# Mutating a nanobody against a Sinorhizobium cyclic nucleotide-binding domain-containing protein

Target sequence: MVALDMIAIMSDQILVYLQTKAVAKKSLEKNEHPFHRDDPVHALFLVTEGCVNLLRYQEDGSPAVLQRSGGRSILAEASVFSDHYHCDAVAATQTSILVVPVGVVRALLNNEPAFAAAWARHLSFELQSARKRAEIVSRAR

Starting nanobody binder, numbered sequentially along the chain: DVQLQESGGGLVQAGGSLRLSCAASGSISSFEAIGWWRQAPGKEREFVARIWKDGDTDLADSVKGRFTISIDSAENTLALQMNRLKPEDTAVYYCFAYLTTPYWGQGTQVTVSS

Folding the sequences together gives this model.
Amino acid sequence: MVALDMIAIMSDQILVYLQTKAVAKKSLEKNEHPFHRDDPVHALFLVTEGCVNLLRYQEDGSPAVLQRSGGRSILAEASVFSDHYHCDAVAATQTSILVVPVGVVRALLNNEPAFAAAWARHLSFELQSARKRAEIVSRAR
Amino acid sequence: DVQLQESGGGLVQAGGSLRLSCAASGSISSFEAIGWWRQAPGKEREFVARIWKDGDTDLADSVKGRFTISIDSAENTLALQMNRLKPEDTAVYYCFAYLTTPYWGQGTQVTVSS
């Protein structure tokens, strides 16, 4: 992969596909959760405005923020083939999201090669980003 | 169970207008989304317009400024006003609604002659 401009183009293609497939629009107040860790996966989400934090709670109950997702972001893409969500999601500000049923996303992956290719590129970028964050944490020890 | 029935399709010359209606068996105000999709021969079904539960509307870029989507709550119907029609608007138009699962009408043919 590819310059940042190419990655952005692929992300825009995913957003265009998913926006037309959305079935609900939700407004979230600060601290509302679109999903909790271990909830059954039913949908992926597009953040259209605002910000959602992905987090896990530590032993003392304090949150560890794993990721901040602003406008034009996809949420729960890592859970598309999972039974349950892997983390909590919480609105950091007043936030608007679109709800896309997980079955619709799976059907696009099976039936639309261009979507599947864009999806694979997006996930490859996210994997590289996660590895980079893990490297930084390892160095900070 | 929700049933959707489209009406108002037909043949019209380019530049003309048509108004589509969709009658719903359930309360239209309860849907998370209700709207219109279309499918031209040999193409994938594509989004045209929708109204969200909160009243906000979306239109596909290709129809903005020409099509208007509305709900008549008293008649429990969804409407699509189509103005300045073009040959590329020729398609079967499907009413779509979502409550907890998708519902589709059987479709109505719109044909725009040049």

All structures and binding outcomes here are computed predictions, with no measurements behind them.

## 1. E32→P + D54→N + D56→A

For predicted binding to the target, E32→P + D54→N + D56→A is harmful. In the starting binder, E32 in CDR1 forms a salt bridge with target K26, while D54 and D56 in CDR2 both pair with target K25. The variant removes these negative charges and has no reliable binding pose. Lost charge pairing is a plausible cause, though the mutations cannot be judged separately. The starting design remains the current lead.

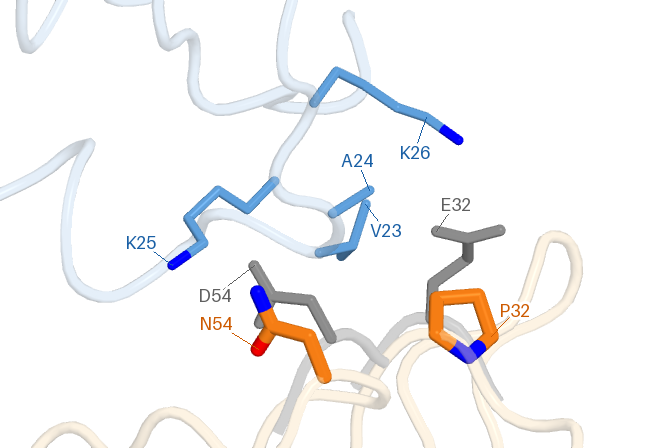
E32→P and D54→N overlaid on the earlier pose near target A24, K25 and K26, with old side chains gray, new ones orange and target residues blue. Each close-up shows one of several predicted models, with close polar atoms joined by dashes; only those that persist from model to model count as bonds in the text.

## 2. A33→F + F96→W + Y98→I

In the A33→F + F96→W + Y98→I variant, the predicted bond with the target is weaker than in the current lead. All three binder positions face target V23: Y98 in CDR3 rests against it, while A33 and F96 only graze it. Larger rings at 33 and 96 may crowd this small hydrophobic patch, but no dependable pose emerges to confirm that.

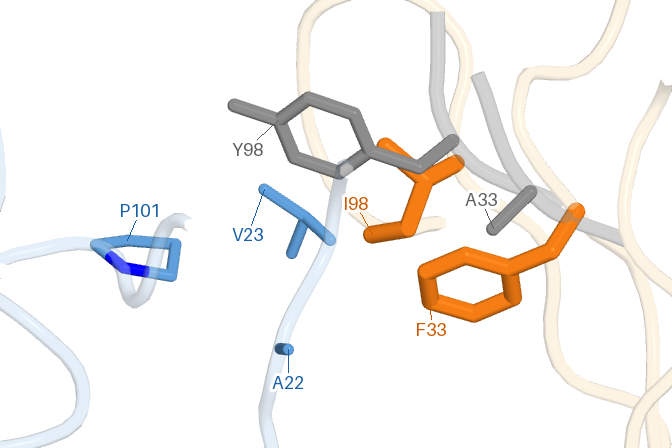
Y98→I and A33→F near target A22, V23 and P101.

## 3. A33→P + D54→E + Y98→P

As a result of A33→P + D54→E + Y98→P, predicted affinity is essentially neither gained nor lost. The binder shifts, placing its P33 against target V23 and its P98 against target K21. Binder E54 finds no steady partner and E32 loses its salt bridge, but D58 now pairs with target K25, and W37 hydrogen-bonds to target T20. Gains and losses appear to cancel, and the current lead stays.

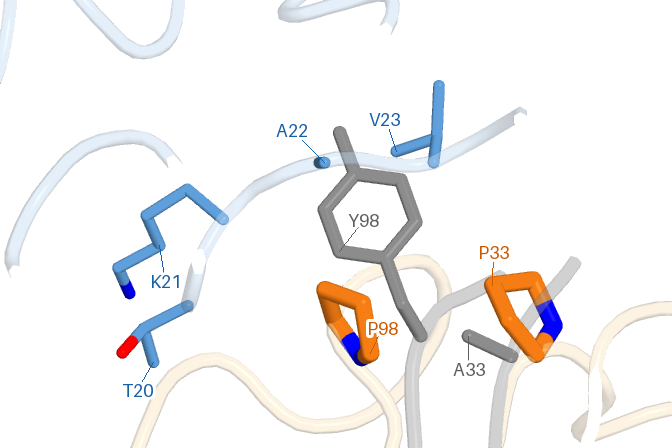
Y98→P and A33→P near target T20, K21, A22 and V23, with the old binder overlaid on the new pose.

## 4. Y98→S

Relative to the current lead, Y98→S is predicted to make the nanobody a better binder. The tyrosine simply lay against target V23, whereas serine keeps that contact and adds a hydrogen bond to the V23 backbone. A short polar side chain seems well placed to reach the edge of this strand. Elsewhere, binder R50 gains contact with target T20, and W52 loses contact with V23. This variant becomes the current lead.

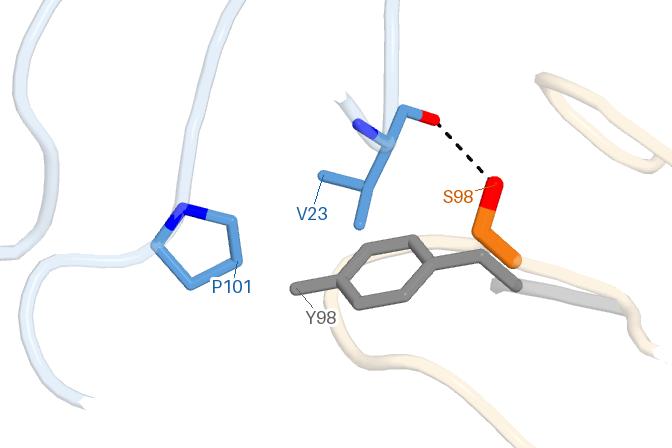
Y98→S beside target V23 and P101.

## 5. W52→N

W52→N likely gives a much poorer binder than the current lead. The tryptophan in CDR2 spreads over target A22, A24, K25 and L98, and with asparagine the model finds no convincing pose. In this arrangement the binder probably depends on the broad ring to cover nonpolar surface, which a small amide cannot do. The current lead keeps W52.

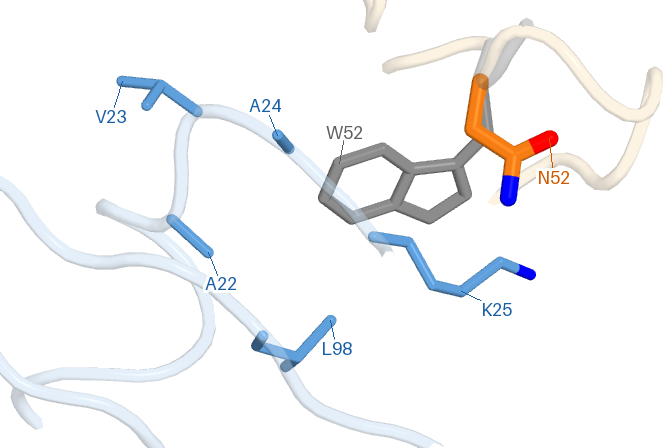
W52→N overlaid on the earlier pose, near target A22, A24, K25 and L98.

## 6. D54→Y

Predicted binding strength for the D54→Y variant is lower than for the current lead. Binder D54 forms a salt bridge with target K25, which neutral tyrosine cannot replace, and the placement becomes uncertain. Variant 3 tolerated losing this bridge, but there binder D58 took up the lysine. The inference is that K25 needs enough acidic partners, whichever positions supply them.

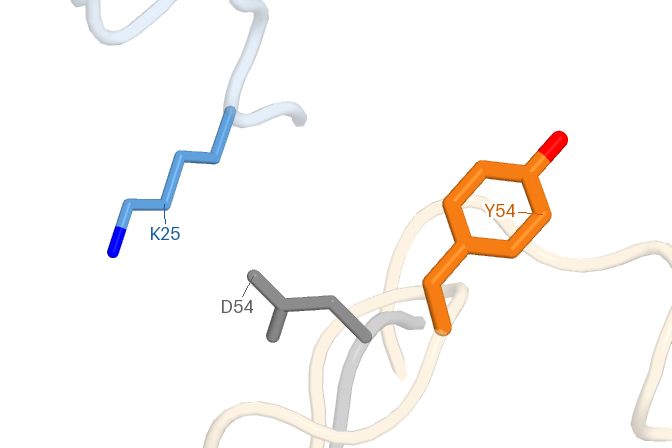
D54→Y beside target K25.

## 7. W52→N + S98→Y + P102→S

For predicted binding, W52→N + S98→Y + P102→S is highly beneficial. The pose shifts, and binder N52 now lies against target K25 and hydrogen-bonds to its backbone. Binder Y98 trades serine's backbone bond for a broad contact with target V23, H42, V99 and P101, including a hydrogen bond to H42. Binder S102 just brushes target P101, where the proline had no steady contact.

The framework moves too: binder W37 and F47 leave target T20, and E44 gains a salt bridge with target K21. W52→N alone was damaging, and tyrosine at 98 previously trailed serine, so their value appears to depend on the combination and its new pose. No single mutation can take the credit. All three carry forward in the current lead.

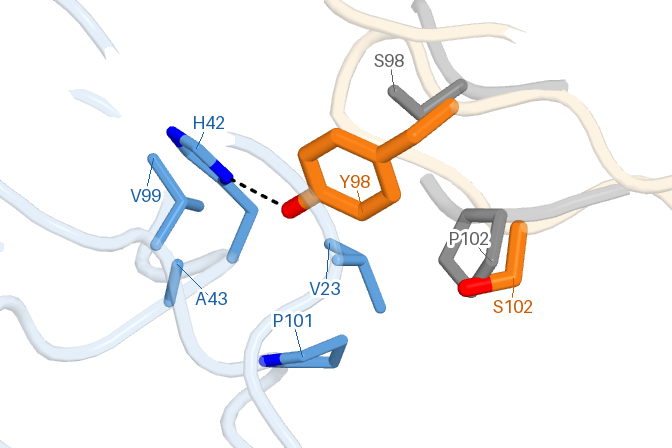
S98→Y and P102→S near target V23, H42, V99 and P101, with the old binder overlaid on the new pose.

## 8. R50→G + D54→S + D58→L

In the R50→G + D54→S + D58→L variant, the modelled bond with the target is far weaker than in the current lead. Binder R50 hydrogen-bonds to the backbone of target A22 and lies along V23 and A24, while binder D58 pairs with target K25. D54 by now only grazes target S27. Glycine and leucine cannot make those polar side-chain contacts, which may be why no clear pose survives.

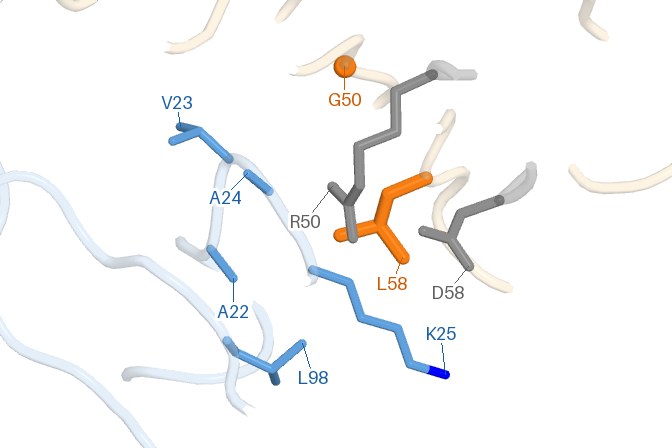
R50→G and D58→L near target A22, V23, A24 and K25.

## 9. A33→I + D56→E + Y98→S

As a result of A33→I + D56→E + Y98→S, much predicted affinity is lost. Binder A33 sits against target A24, where isoleucine may be too large. Glutamate keeps the charge D56 offers target K25 but changes its reach. Serine, helpful in the earlier pose, is probably too short to replace Y98 against target H42, V99 and P101. With no reliable pose, these possibilities remain unresolved.

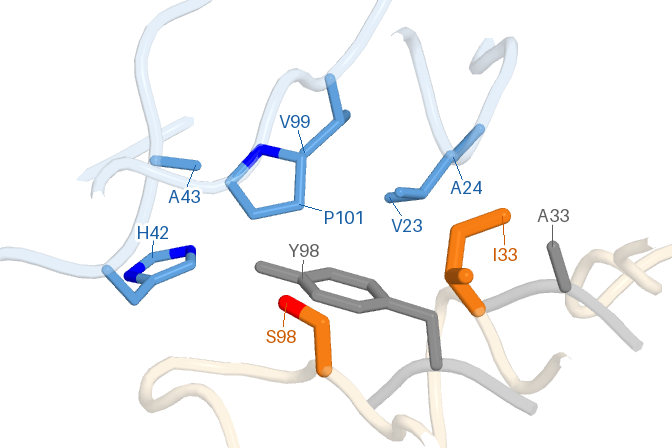
Y98→S and A33→I near target V23, A24, H42, V99 and P101.

## 10. N52→Y

Relative to the current lead, N52→Y is predicted to make a far poorer binder. It removes the amide at the position that hydrogen-bonds to the backbone of target K25, and no settled pose is found. An aromatic ring served here in the original arrangement, but the shifted one seems to need a compact polar group close to the strand.

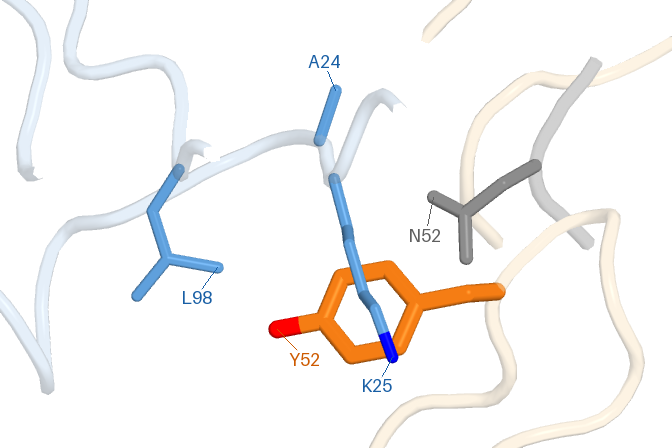
N52→Y near target A24, K25 and L98.

## 11. R50→D

R50→D likely yields a much poorer binder than the current lead. Arginine's long chain runs along target V23 and A24, and the residue hydrogen-bonds to the A22 backbone. Aspartate is short, oppositely charged and unable to donate a side-chain hydrogen bond, and the variant cannot be placed with confidence. Reach, bonding and charge change together, so any of them could matter.

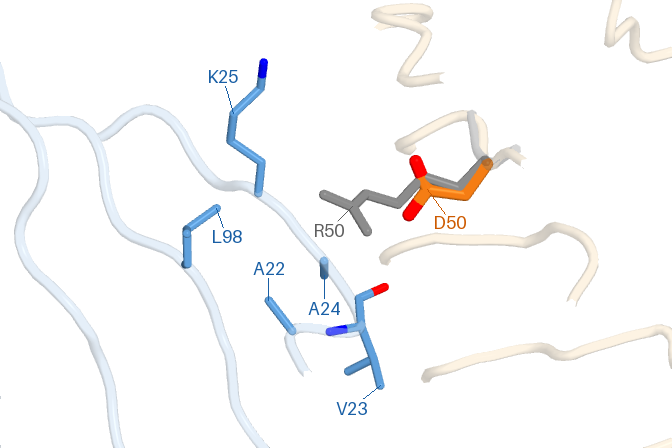
R50→D overlaid on the earlier pose, near target A22, V23 and A24.

## 12. R50→W

Predicted binding strength for the R50→W variant is far lower than for the current lead. Tryptophan offers plenty of surface for target V23 and A24, yet no dependable pose results. Bulk alone is evidently insufficient: the rigid ring probably cannot follow the strand and meet the target A22 backbone as flexible arginine does.

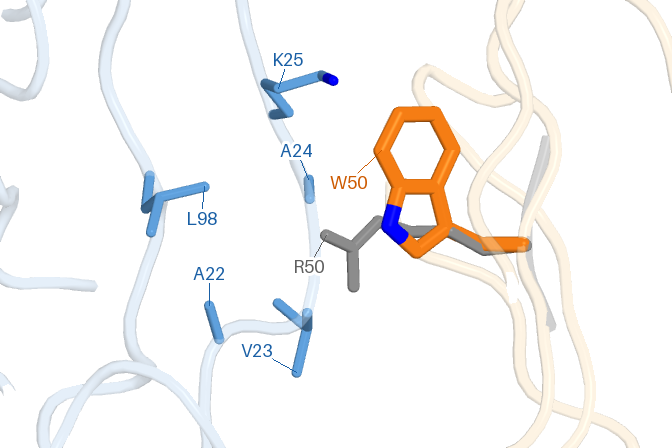
R50→W overlaid on the earlier pose, near target A22, V23 and A24.

## 13. N52→D + Y98→M + T100→Y

For predicted binding, N52→D + Y98→M + T100→Y is very harmful. Aspartate matches the shape of binder N52 but lacks its hydrogen-bond donor, which may matter at the target K25 backbone. Methionine gives up the ring and hydroxyl of Y98, and tyrosine adds bulk where binder T100 touches target H42. Several contacts are put at risk at once, and the pose is no longer well defined.

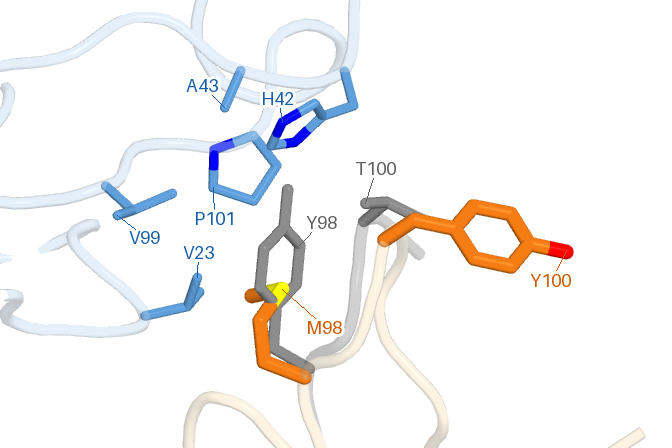
Y98→M and T100→Y overlaid on the earlier pose, near target V23, H42, V99 and P101.

## 14. R50→E + D54→E + T100→L

In the R50→E + D54→E + T100→L variant, the computed bond with the target is much weaker than in the current lead, with no trustworthy pose. Glutamate cannot donate arginine's hydrogen bond to target A22, making position 50 the natural suspect after variants 11 and 12. The changes at binder D54, near target S27, and T100, against target H42, may also contribute.

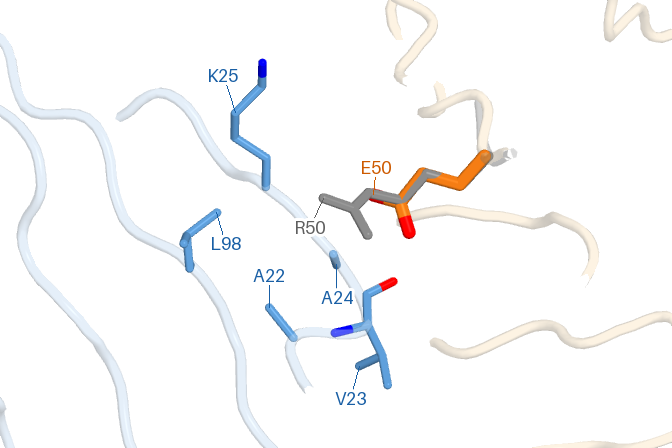
R50→E overlaid on the earlier pose, near target A22, V23 and A24.

## 15. Y98→F

As a result of Y98→F, predicted affinity falls sharply. Phenylalanine still rests on target V23 and V99, but loses the hydrogen bond to H42 along with the contacts to H42 and P101. Only a hydroxyl has been removed, making this an unusually clean comparison. That group appears to anchor the ring in a position where it can touch the whole patch.

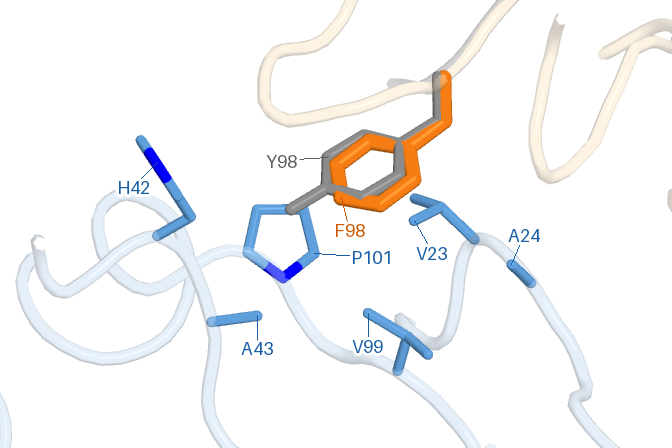
Y98→F near target V23, H42, V99 and P101.

## 16. R50→A + F96→R + Y98→I

Relative to the current lead, R50→A + F96→R + Y98→I is expected to make a far poorer binder. All three original side chains touch target V23. The variant gives up the hydrogen bonds to target A22 and H42 and replaces the nonpolar binder F96 with a charge. Together these changes probably dismantle the center of the interface, and no credible pose remains.

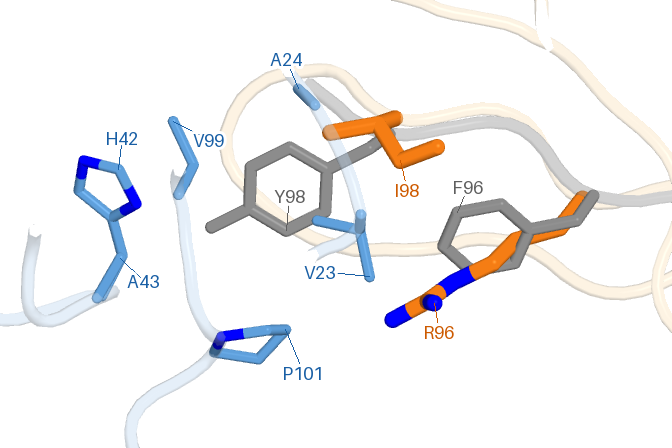
Y98→I and F96→R overlaid on the earlier pose, near target V23, H42, V99 and P101.

## 17. N52→S + F96→Y + S102→G

N52→S + F96→Y + S102→G likely gives a much poorer binder than the current lead. Serine may fall short of the target K25 backbone that N52 reaches. Tyrosine adds a hydroxyl near hydrophobic target V23, and glycine may loosen CDR3 beside target P101. These changes look modest, and without a reliable pose the contacts do not explain the size of the drop.

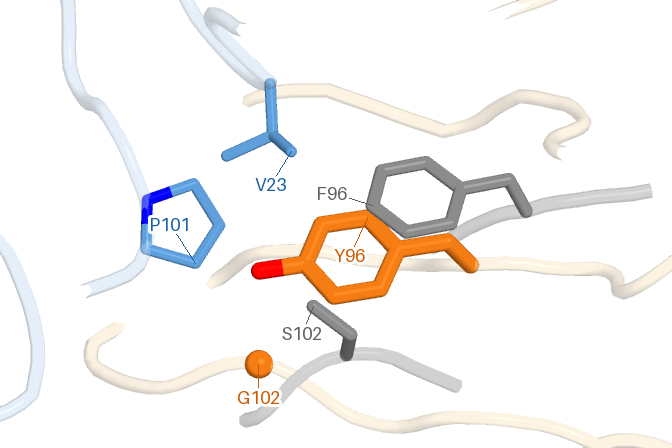
F96→Y and S102→G near target V23 and P101.

## 18. E32→Y + N52→F + T100→R

Predicted binding strength for the E32→Y + N52→F + T100→R variant is far lower than for the current lead. Binder E32 gives up the charge that pairs with target K26, and a long, positive side chain replaces T100 beside target H42. Phenylalanine at 52 echoes the ring in variant 10, which may be enough to explain why the pose is again uncertain.

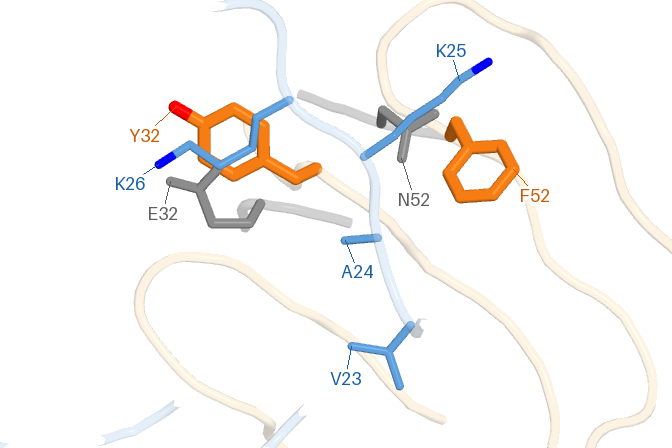
N52→F and E32→Y near target A24, K25 and K26.

## The final design

Variant 7 is the best design overall, predicted to bind far better than the start, with moderate confidence in its modelled interface. Because position 98 returns to tyrosine, it differs from the start only by W52→N + P102→S.

Final sequence: DVQLQESGGGLVQAGGSLRLSCAASGSISSFEAIGWWRQAPGKEREFVARINKDGDTDLADSVKGRFTISIDSAENTLALQMNRLKPEDTAVYYCFAYLTTSYWGQGTQVTVSS

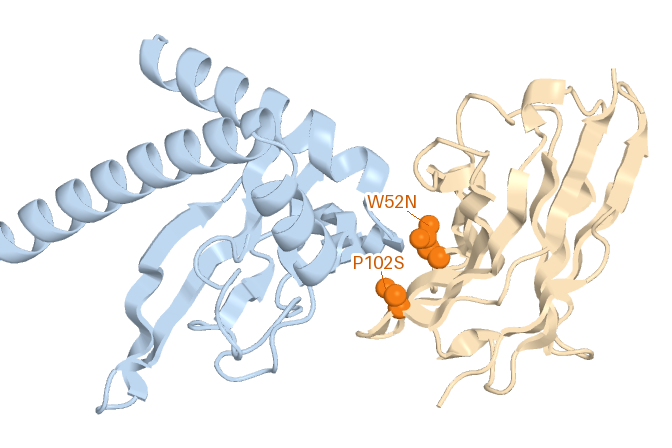
The whole final complex, with the target pale blue, the binder pale orange and the side chains that differ from the start as orange spheres.

## What this target wants from a binder

The predictions favor a binder that follows the target from A22 to K26 and hydrogen-bonds to its backbone. In the final pose, that calls for long, flexible arginine at binder position 50 and compact asparagine at 52. They also favor tyrosine at binder position 98, with its ring against target V23, V99 and P101 and its hydroxyl bonded to H42. Single mutations support each of these three choices.

Around that core, the model places acidic binder residues opposite the target's lysines: E32 at K26, D56 and D58 at K25, and E44 at K21. Binder A33, W37, F96 and T100 add close contacts with target A24, K21, V23 and H42, respectively. None of these supporting positions was mutated alone, so their requirements are less certain.

In this pose, the predictions argue against an acid or a rigid ring at binder position 50, an aromatic residue at 52, and loss of the hydroxyl at 98. These preferences belong to the combination: N52 is favored alongside Y98 and S102, and disfavored alongside S98 and P102.